The binder covers a largely helical patch, and the loop beside it, on a BON domain-containing protein from Rhizobium. All structures and binding outcomes here come from computer prediction, not measurement.

Target sequence: MMFLPYPALATSASSDCSTRIAIECLLAYTFGHEDCEIEVEVSNGCVTLSGRAHSETAAARAVEVAAEFTHKAVHSTIEIAPGEPAP

Starting antibody Fv: VH: QVQLVQSGAEVKKPGSSVKVSCKASGGTSKKDFIHWVRQAPGQGLEWMGIIYLAKGAPYYNQRFKGRVTITADESTSTAYMELSSLRSEDTAVYYCAREIRDKDIDKGFDVWGQGTLVTVSS VL: DIVMTQTPLSLSVTPGQPASISCRSSQSLVKSDGYNLLHWYLQKPGQSPQLLIYEASNRYSGVPDRFSGSGSGTDFTLKISRVEAEDVGVYYCMQSVNLPFTFGQGTKLEIK

Predicted complex (target, then binder):
Amino acid sequence: MMFLPYPALATSASSDCSTRIAIECLLAYTFGHEDCEIEVEVSNGCVTLSGRAHSETAAARAVEVAAEFTHKAVHSTIEIAPGEPAP
Amino acid sequence: QVQLVQSGAEVKKPGSSVKVSCKASGGTSKKDFIHWVRQAPGQGLEWMGIIYLAKGAPYYNQRFKGRVTITADESTSTAYMELSSLRSEDTAVYYCAREIRDKDIDKGFDVWGQGTLVTVSS
Amino acid sequence: DIVMTQTPLSLSVTPGQPASISCRSSQSLVKSDGYNLLHWYLQKPGQSPQLLIYEASNRYSGVPDRFSGSGSGTDFTLKISRVEAEDVGVYYCMQSVNLPFTFGQGTKLEIK
């Protein structure tokens, strides 16, 4: 068995981090005063939004925000529900 | 009442960097955003970027093409703006401004720092 | 980017007379809840900008009632019912509906 070449260079994990941070900032700006709690994950440039929004319109708005920051897929598992009170 | 106090004026050479601080006296809240706006001599206002203080998460005007870096230190209630690869056209007064995103009040920039003059000359 | 266009760029007013400044945007500034994210600032000579009007029509705390804002969508107006000497400066409109936030070019108000 011949010696195999070293693995290809890793994808840009710092680019995923930069994308996540930008989306977090814009979502906080968009929804910071609303009853929504949206989580952002970015892997290989693909964005996943999860958590909770108060309405379908709010959830769609969150997807629109994320889509401005990536040329790849945006996946949403955001649930529509009223927020739970937390002291 | 909140006041924003900025660091003092600076004179810089082309190609160098400048870092301006903006301290919020009276504390900050989880809803505070700090914006950076500049004004070249005799010209209008130009928005540079924003930072969400609670997470230290910035967003930048793409016009600056990665030359601007905005950070924050929540423990000292201080935001920072660094502009690199300075050119003479970066000569301007740099302002920080606060915005609170609150469900009851959706305001613009309600508190402004005093401004920091940055002069870029050889 | 949303383009903000102010008219006029310069205004010379006799004390006690009204003044009116127009701001037009290249896109609607209406947020999903119906509010217009259009704000007015005054920069007096040698000073930082200060907030006058937020969300098109709401006077900020401490702003005299001779200042009023109106408009919706893409067309907005700032009015001063009776101009006073302390109103001298440059007036800017700003949109905060989309990043990057953008300002109008400014309207310089002078007393003649």

HC and LC mark the binder's heavy and light chains, and numbering runs sequentially along each chain. Each step makes a substitution in the parent sequence, the best design so far, and only an improvement is carried forward.

Problem: What does HC F33Q, in CDR-H1, do to the starting design?

Solution: Predicted binding is much weaker. HC Phe33 rests against target Ala28 and Tyr29, whereas the glutamine variant cannot be placed reliably on the target. A flexible, polar amide is probably a poor replacement for a flat hydrophobic ring.

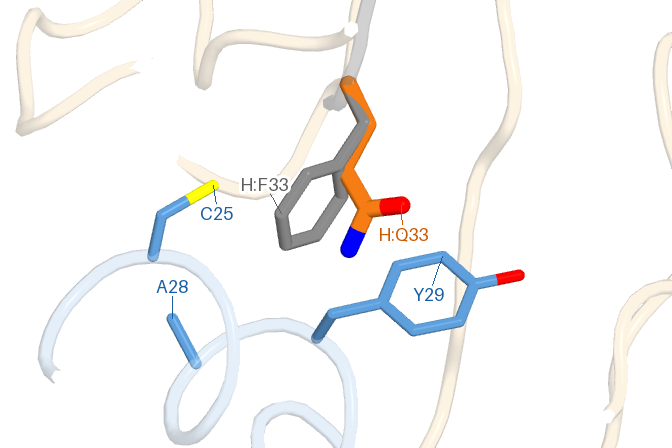
HC F33Q is overlaid on the parent's pose, with the old side chain gray, the new one orange, and target Cys25, Ala28 and Tyr29 blue. These views use one predicted model apiece and draw its polar contacts as dashes; the text goes by what most predictions agree on, which may be fewer bonds.

Problem: How does HC E99L, replacing an acid with a hydrophobe in CDR-H3, fare?

Solution: It is expected to hurt. HC Glu99 lies against target Tyr29 and hydrogen-bonds to it. Leucine's side chain cannot make that bond, which may explain why the variant has no dependable pose.

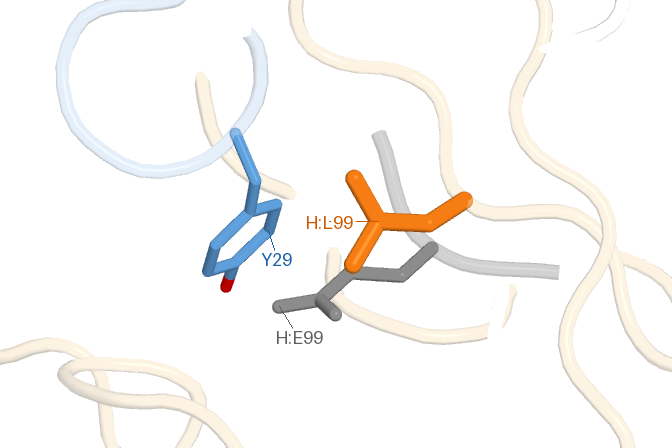
HC E99L is shown beside target Tyr29.

Problem: What about a large aromatic at the same position, HC E99W?

Solution: This variant is expected to be a weaker binder, and its placement is uncertain. Tryptophan offers plenty of surface, but it cannot stand in for a carboxylate accepting a hydrogen bond from target Tyr29, and it may crowd the site.

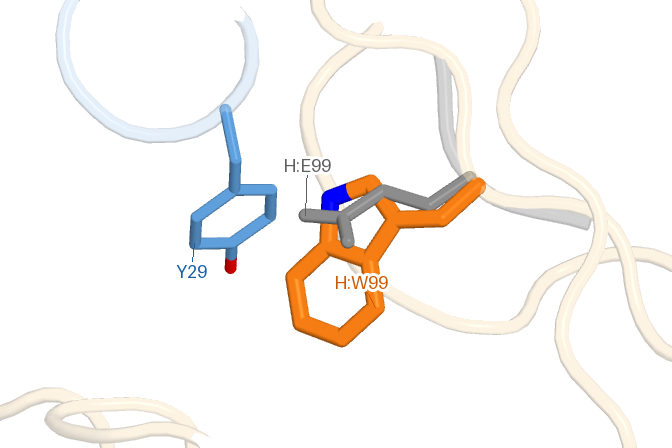
HC E99W appears with target Tyr29.

Problem: What follows from lengthening an amide in CDR-L3 with LC N98Q?

Solution: Predicted binding is essentially unchanged, so the parent sequence stays. LC Asn98 only grazes target Arg61, and glutamine makes no lasting contact. So marginal a touch seems to cost little when lost.

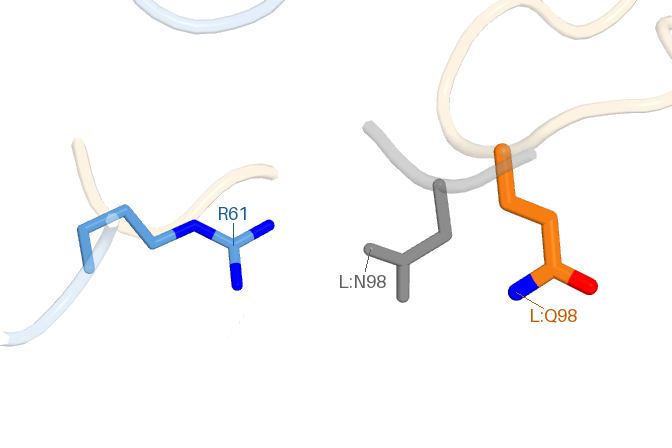
LC N98Q is drawn with target Arg61.

Problem: How does a small polar residue do in CDR-H3, as HC E99N?

Solution: Predicted binding is weaker, and no clear pose emerges. Asparagine can form hydrogen bonds, but it is shorter than glutamate and uncharged. Together with leucine and tryptophan, it suggests that engaging target Tyr29 takes glutamate's reach, its charge or both.

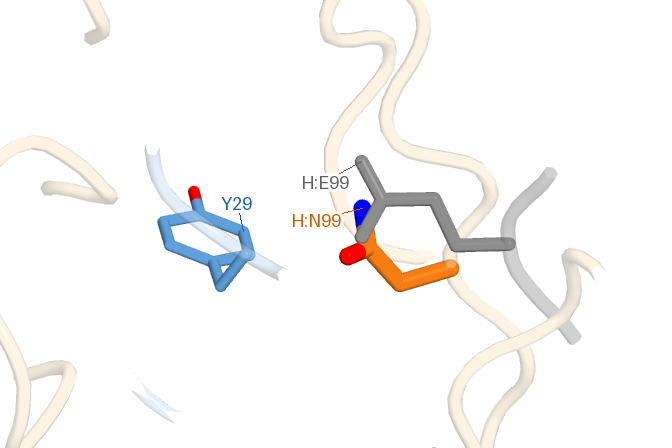
HC E99N is seen next to target Tyr29.

Problem: What is the effect of HC R101S, further along CDR-H3?

Solution: The substitution is expected to hurt. HC Arg101 leans on target Tyr29 and hydrogen-bonds to its backbone. Serine is probably too short for either role, though the variant's pose is too uncertain to show this.

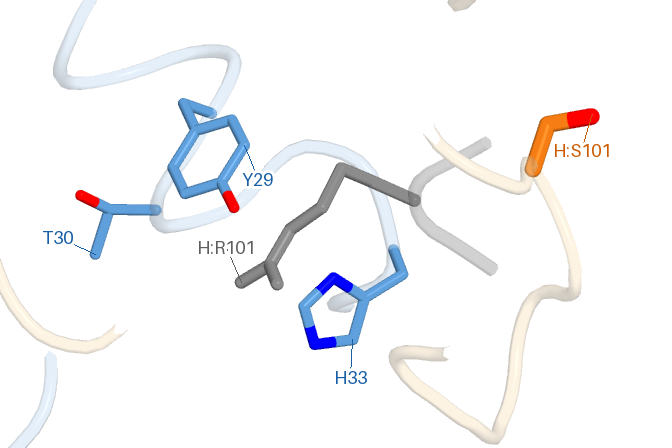
HC R101S is superimposed on the parent's pose with target Tyr29, Thr30 and His33.

Problem: What happens when LC F101Y adds a hydroxyl in CDR-L3?

Solution: A weaker binder is expected. LC Phe101 sits against target Tyr29, and with tyrosine the complex is no longer well defined. The hydroxyl may lack room or a polar partner here.

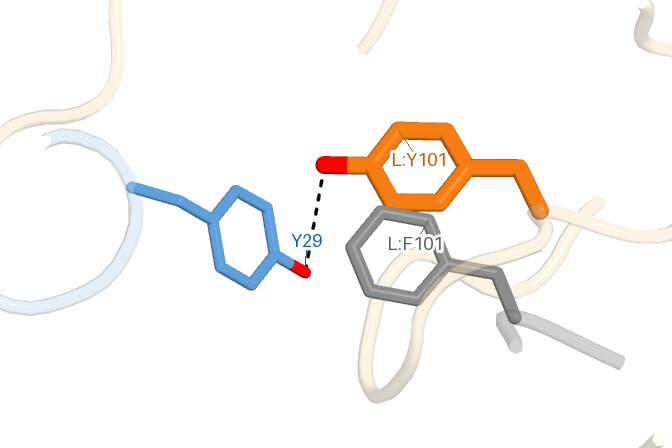
LC F101Y is shown with target Tyr29.

Problem: How does the design respond to HC K103Y in CDR-H3?

Solution: Predicted binding weakens. HC Lys103 lies along target His33, in the loop, while the tyrosine variant finds no convincing placement. A rigid ring may fit this edge less readily than a flexible, charged chain.

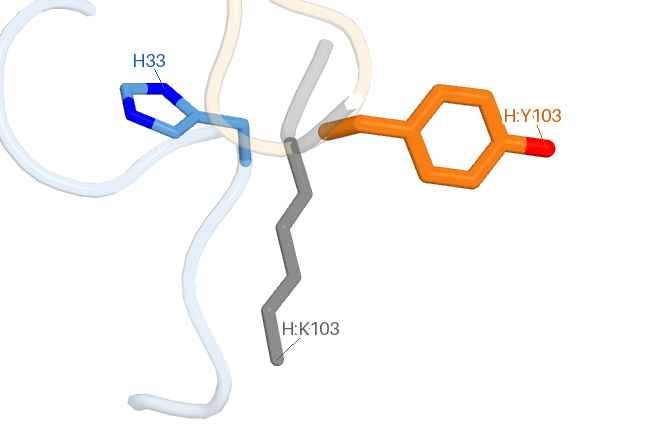
HC K103Y is laid over the parent's pose beside target His33.

Problem: What comes of making CDR-L3 more polar with LC L99N?

Solution: It is expected to hurt badly. LC Leu99 meets target Leu26 in a hydrophobic pairing, and the asparagine variant has no reliable pose. The two side chains are broadly similar in shape, so polarity is the likely cause: an amide gains little by leaving water to face a leucine.

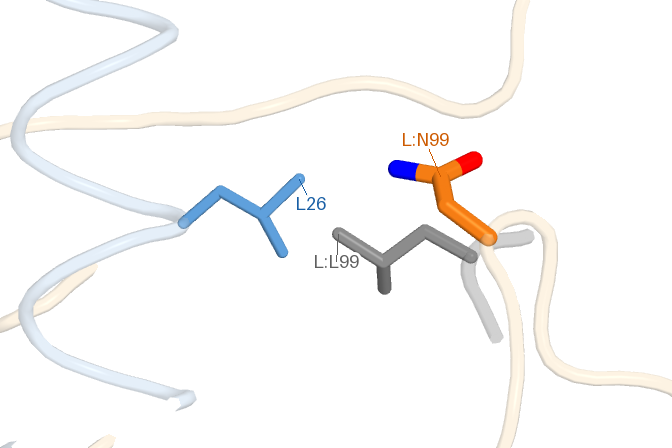
LC L99N is overlaid on the parent's pose with target Leu26.

Problem: What does exchanging basic residues in CDR-H3, HC R101K, do?

Solution: Predicted binding stays about level, and arginine is retained. Lysine still rests on target Tyr29 but lacks the hydrogen bond to its backbone. Set beside serine, this suggests that a long, positive side chain matters more than that particular bond.

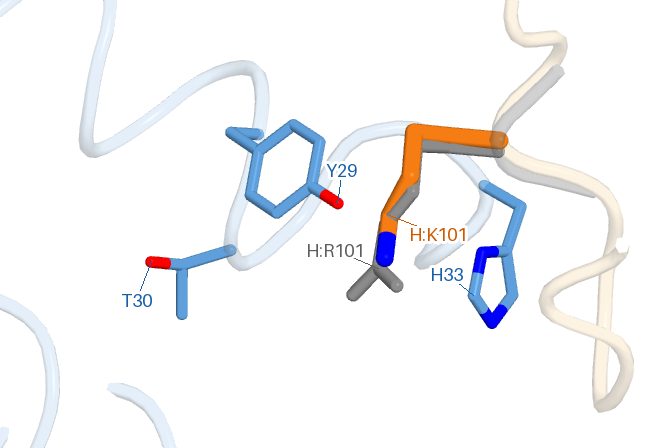
HC R101K appears with target Tyr29, Thr30 and His33.

Problem: How does LC S96I, placing a branched hydrophobe in CDR-L3, turn out?

Solution: Predicted binding is stronger, and this variant becomes the parent sequence. Serine and isoleucine both merely brush target Tyr29, so the local contact does not explain the gain. Elsewhere, HC Tyr52 now meets target Cys25, HC Ala57 reaches target Ile21, and HC Arg101 hydrogen-bonds to target His33. The added bulk may subtly change how the heavy chain sits.

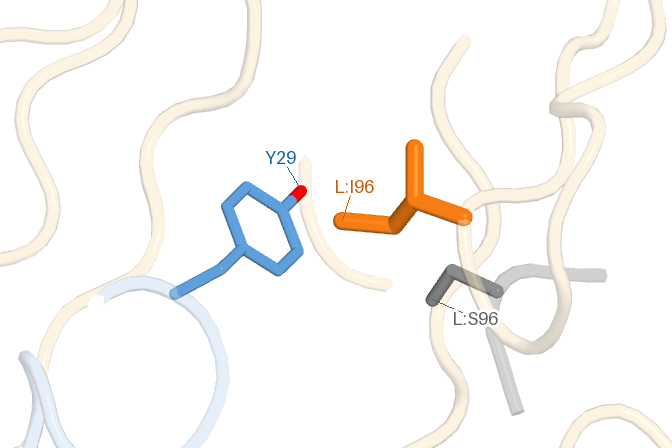
LC S96I is drawn beside target Tyr29.

Problem: With LC Ile96 in place, what does HC R101T in CDR-H3 do?

Solution: The variant is expected to be a far weaker binder. In this parent, HC Arg101 spans target Tyr29, Gly32 and His33, hydrogen-bonding to the Tyr29 backbone and to His33. Threonine leaves the pose unresolved and, like serine, is presumably too short to cover that stretch.

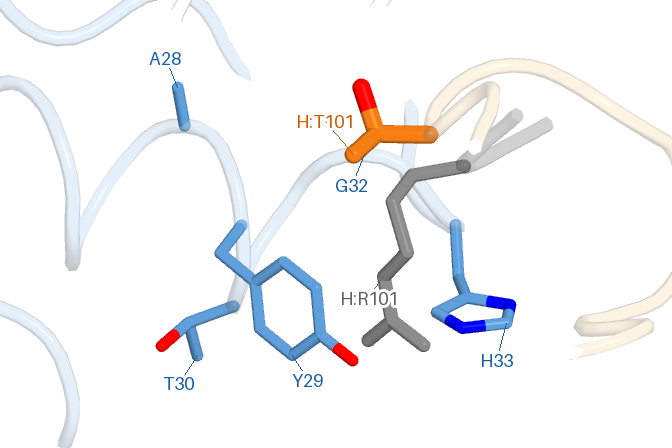
HC R101T is superimposed on the parent's pose near target Tyr29, Gly32 and His33.

Problem: What results from HC D104M, which removes a negative charge from CDR-H3?

Solution: It is expected to hurt, although neither residue keeps steady contact with the target. LC Asp33 gains a salt bridge with target Arg61, but HC Ala57 leaves target Ile21 and Cys25, and HC Arg101 loses its hydrogen bond to target His33. The aspartate may act indirectly by shaping its own loop.

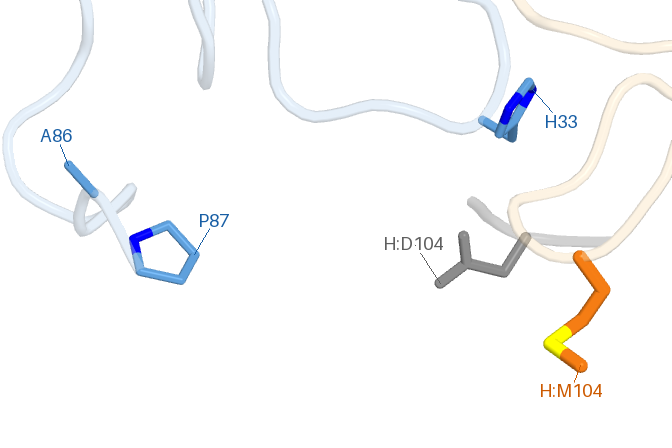
HC D104M is shown with target His33, Ala86 and Pro87.

Problem: How does a smaller hydrophobe fare in CDR-H1, as HC F33V?

Solution: Predicted binding is far weaker. The ring that covers target Ala28 and Tyr29 is gone, and no trustworthy pose remains. Since both glutamine and valine cost so much, the position probably needs the ring's breadth as well as its hydrophobicity.

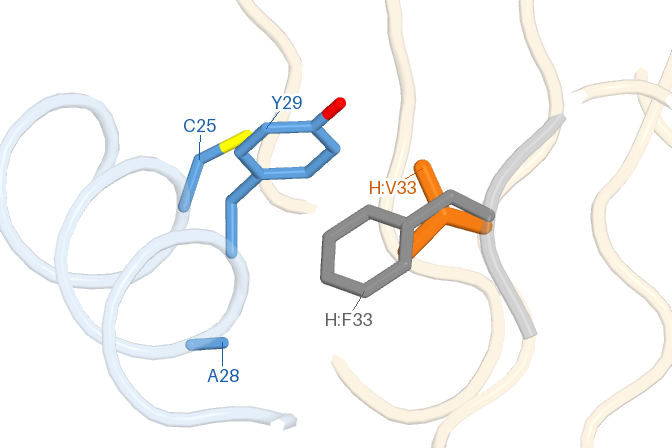
HC F33V is laid over the parent's pose with target Cys25, Ala28 and Tyr29.

Problem: What does HC K103F bring to CDR-H3?

Solution: This step is expected to give a weaker binder. HC Lys103 touches target His33 and shares a backbone-to-backbone hydrogen bond with target Gly32, whereas phenylalanine contacts target Asp35 instead. HC Arg101 also lets go of target His33, and HC Tyr52 of target Cys25. As with tyrosine, a ring seems to unsettle the fit against the target's loop.

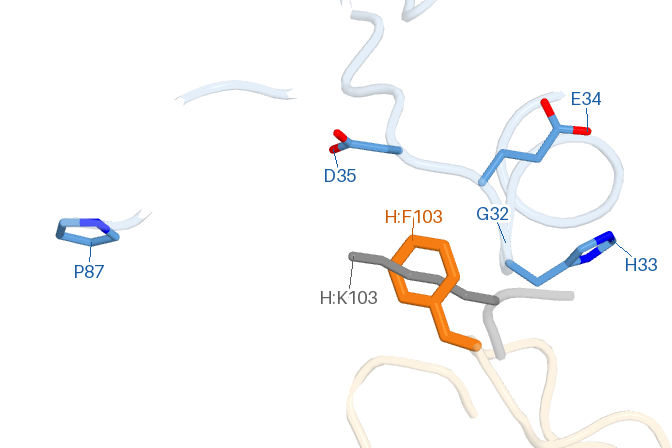
HC K103F appears with target Gly32, His33, Glu34 and Asp35.

Problem: What happens when HC D104R reverses a charge in CDR-H3?

Solution: Predicted binding is weaker. Arginine, like aspartate, has no persistent target contact, yet HC Tyr52 parts from target Cys25, HC Ala57 leaves target Ile21, and the hydrogen bond between HC Arg101 and target His33 disappears. This again suggests an indirect role for aspartate, perhaps balancing the basic residues nearby.

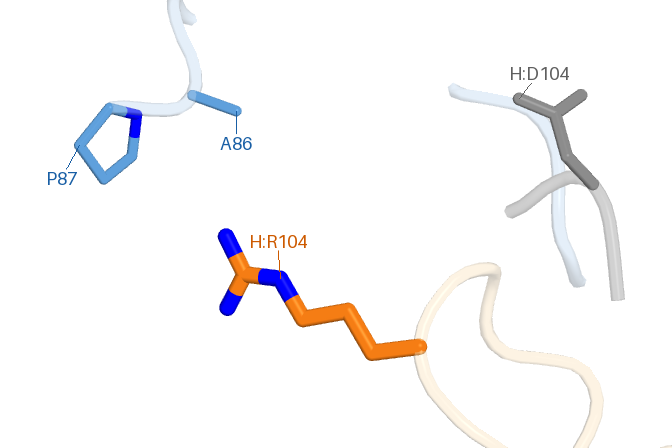
HC D104R is drawn with target Ala86 and Pro87, the parent binder overlaid on the variant's pose.

Problem: What is the effect of trading a ring for a short branched side chain in CDR-L3, LC F101V?

Solution: It is expected to help greatly, and the substitution is kept. LC Phe101 presses on target Tyr29, while valine only skims it. Meanwhile HC Arg101 gains a hydrogen bond to target Tyr29, HC Tyr59 meets target Cys25, and LC Leu37 reaches target His33. HC Ala57 loses target Cys25, and HC Arg101 its bond to target His33. Given the result with the larger tyrosine, reduced bulk plausibly lets the neighboring loops settle around target Tyr29.

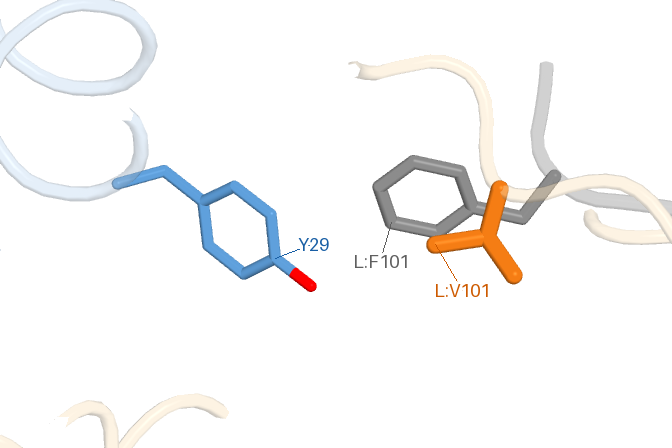
LC F101V is seen beside target Tyr29.

The best design overall carries LC S96I/F101V. Its predicted binding is much stronger than that of the start, and its interface is modelled with moderate confidence.

Final sequence: VH: QVQLVQSGAEVKKPGSSVKVSCKASGGTSKKDFIHWVRQAPGQGLEWMGIIYLAKGAPYYNQRFKGRVTITADESTSTAYMELSSLRSEDTAVYYCAREIRDKDIDKGFDVWGQGTLVTVSS VL: DIVMTQTPLSLSVTPGQPASISCRSSQSLVKSDGYNLLHWYLQKPGQSPQLLIYEASNRYSGVPDRFSGSGSGTDFTLKISRVEAEDVGVYYCMQIVNLPVTFGQGTKLEIK

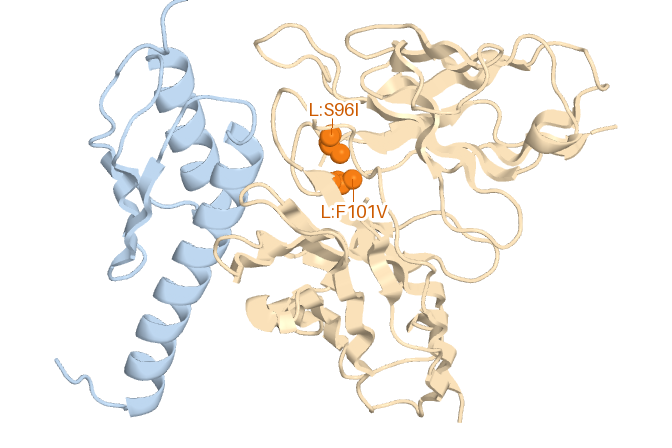
The final complex has the target in pale blue and the binder in pale orange, with the LC S96I/F101V side chains as orange spheres.

The predictions favor a binder built around target Tyr29. They call for a broad ring at HC 33, glutamate at HC 99 as a hydrogen-bond partner, and a long basic side chain at HC 101, with HC His35 and Ile50 adding packing. Along the helical surface, a hydrophobic LC Leu99 meets target Leu26, while CDR-H2 covers target Ile21, Ala22, Cys25, Ala28 and Phe69. At the target's loop, HC Lys103, HC Asp106 and LC Leu37 gather around target His33, and HC Asp104 is favored despite having no steady contact.

In CDR-L3, the predictions prefer isoleucine at LC 96 and a compact valine at LC 101, which seem to work by positioning other contacts. They argue against removing the ring at HC 33, replacing the acids at HC 99 or 104, using a short side chain at HC 101, making LC 99 polar, or placing an aromatic ring at HC 103 or LC 101.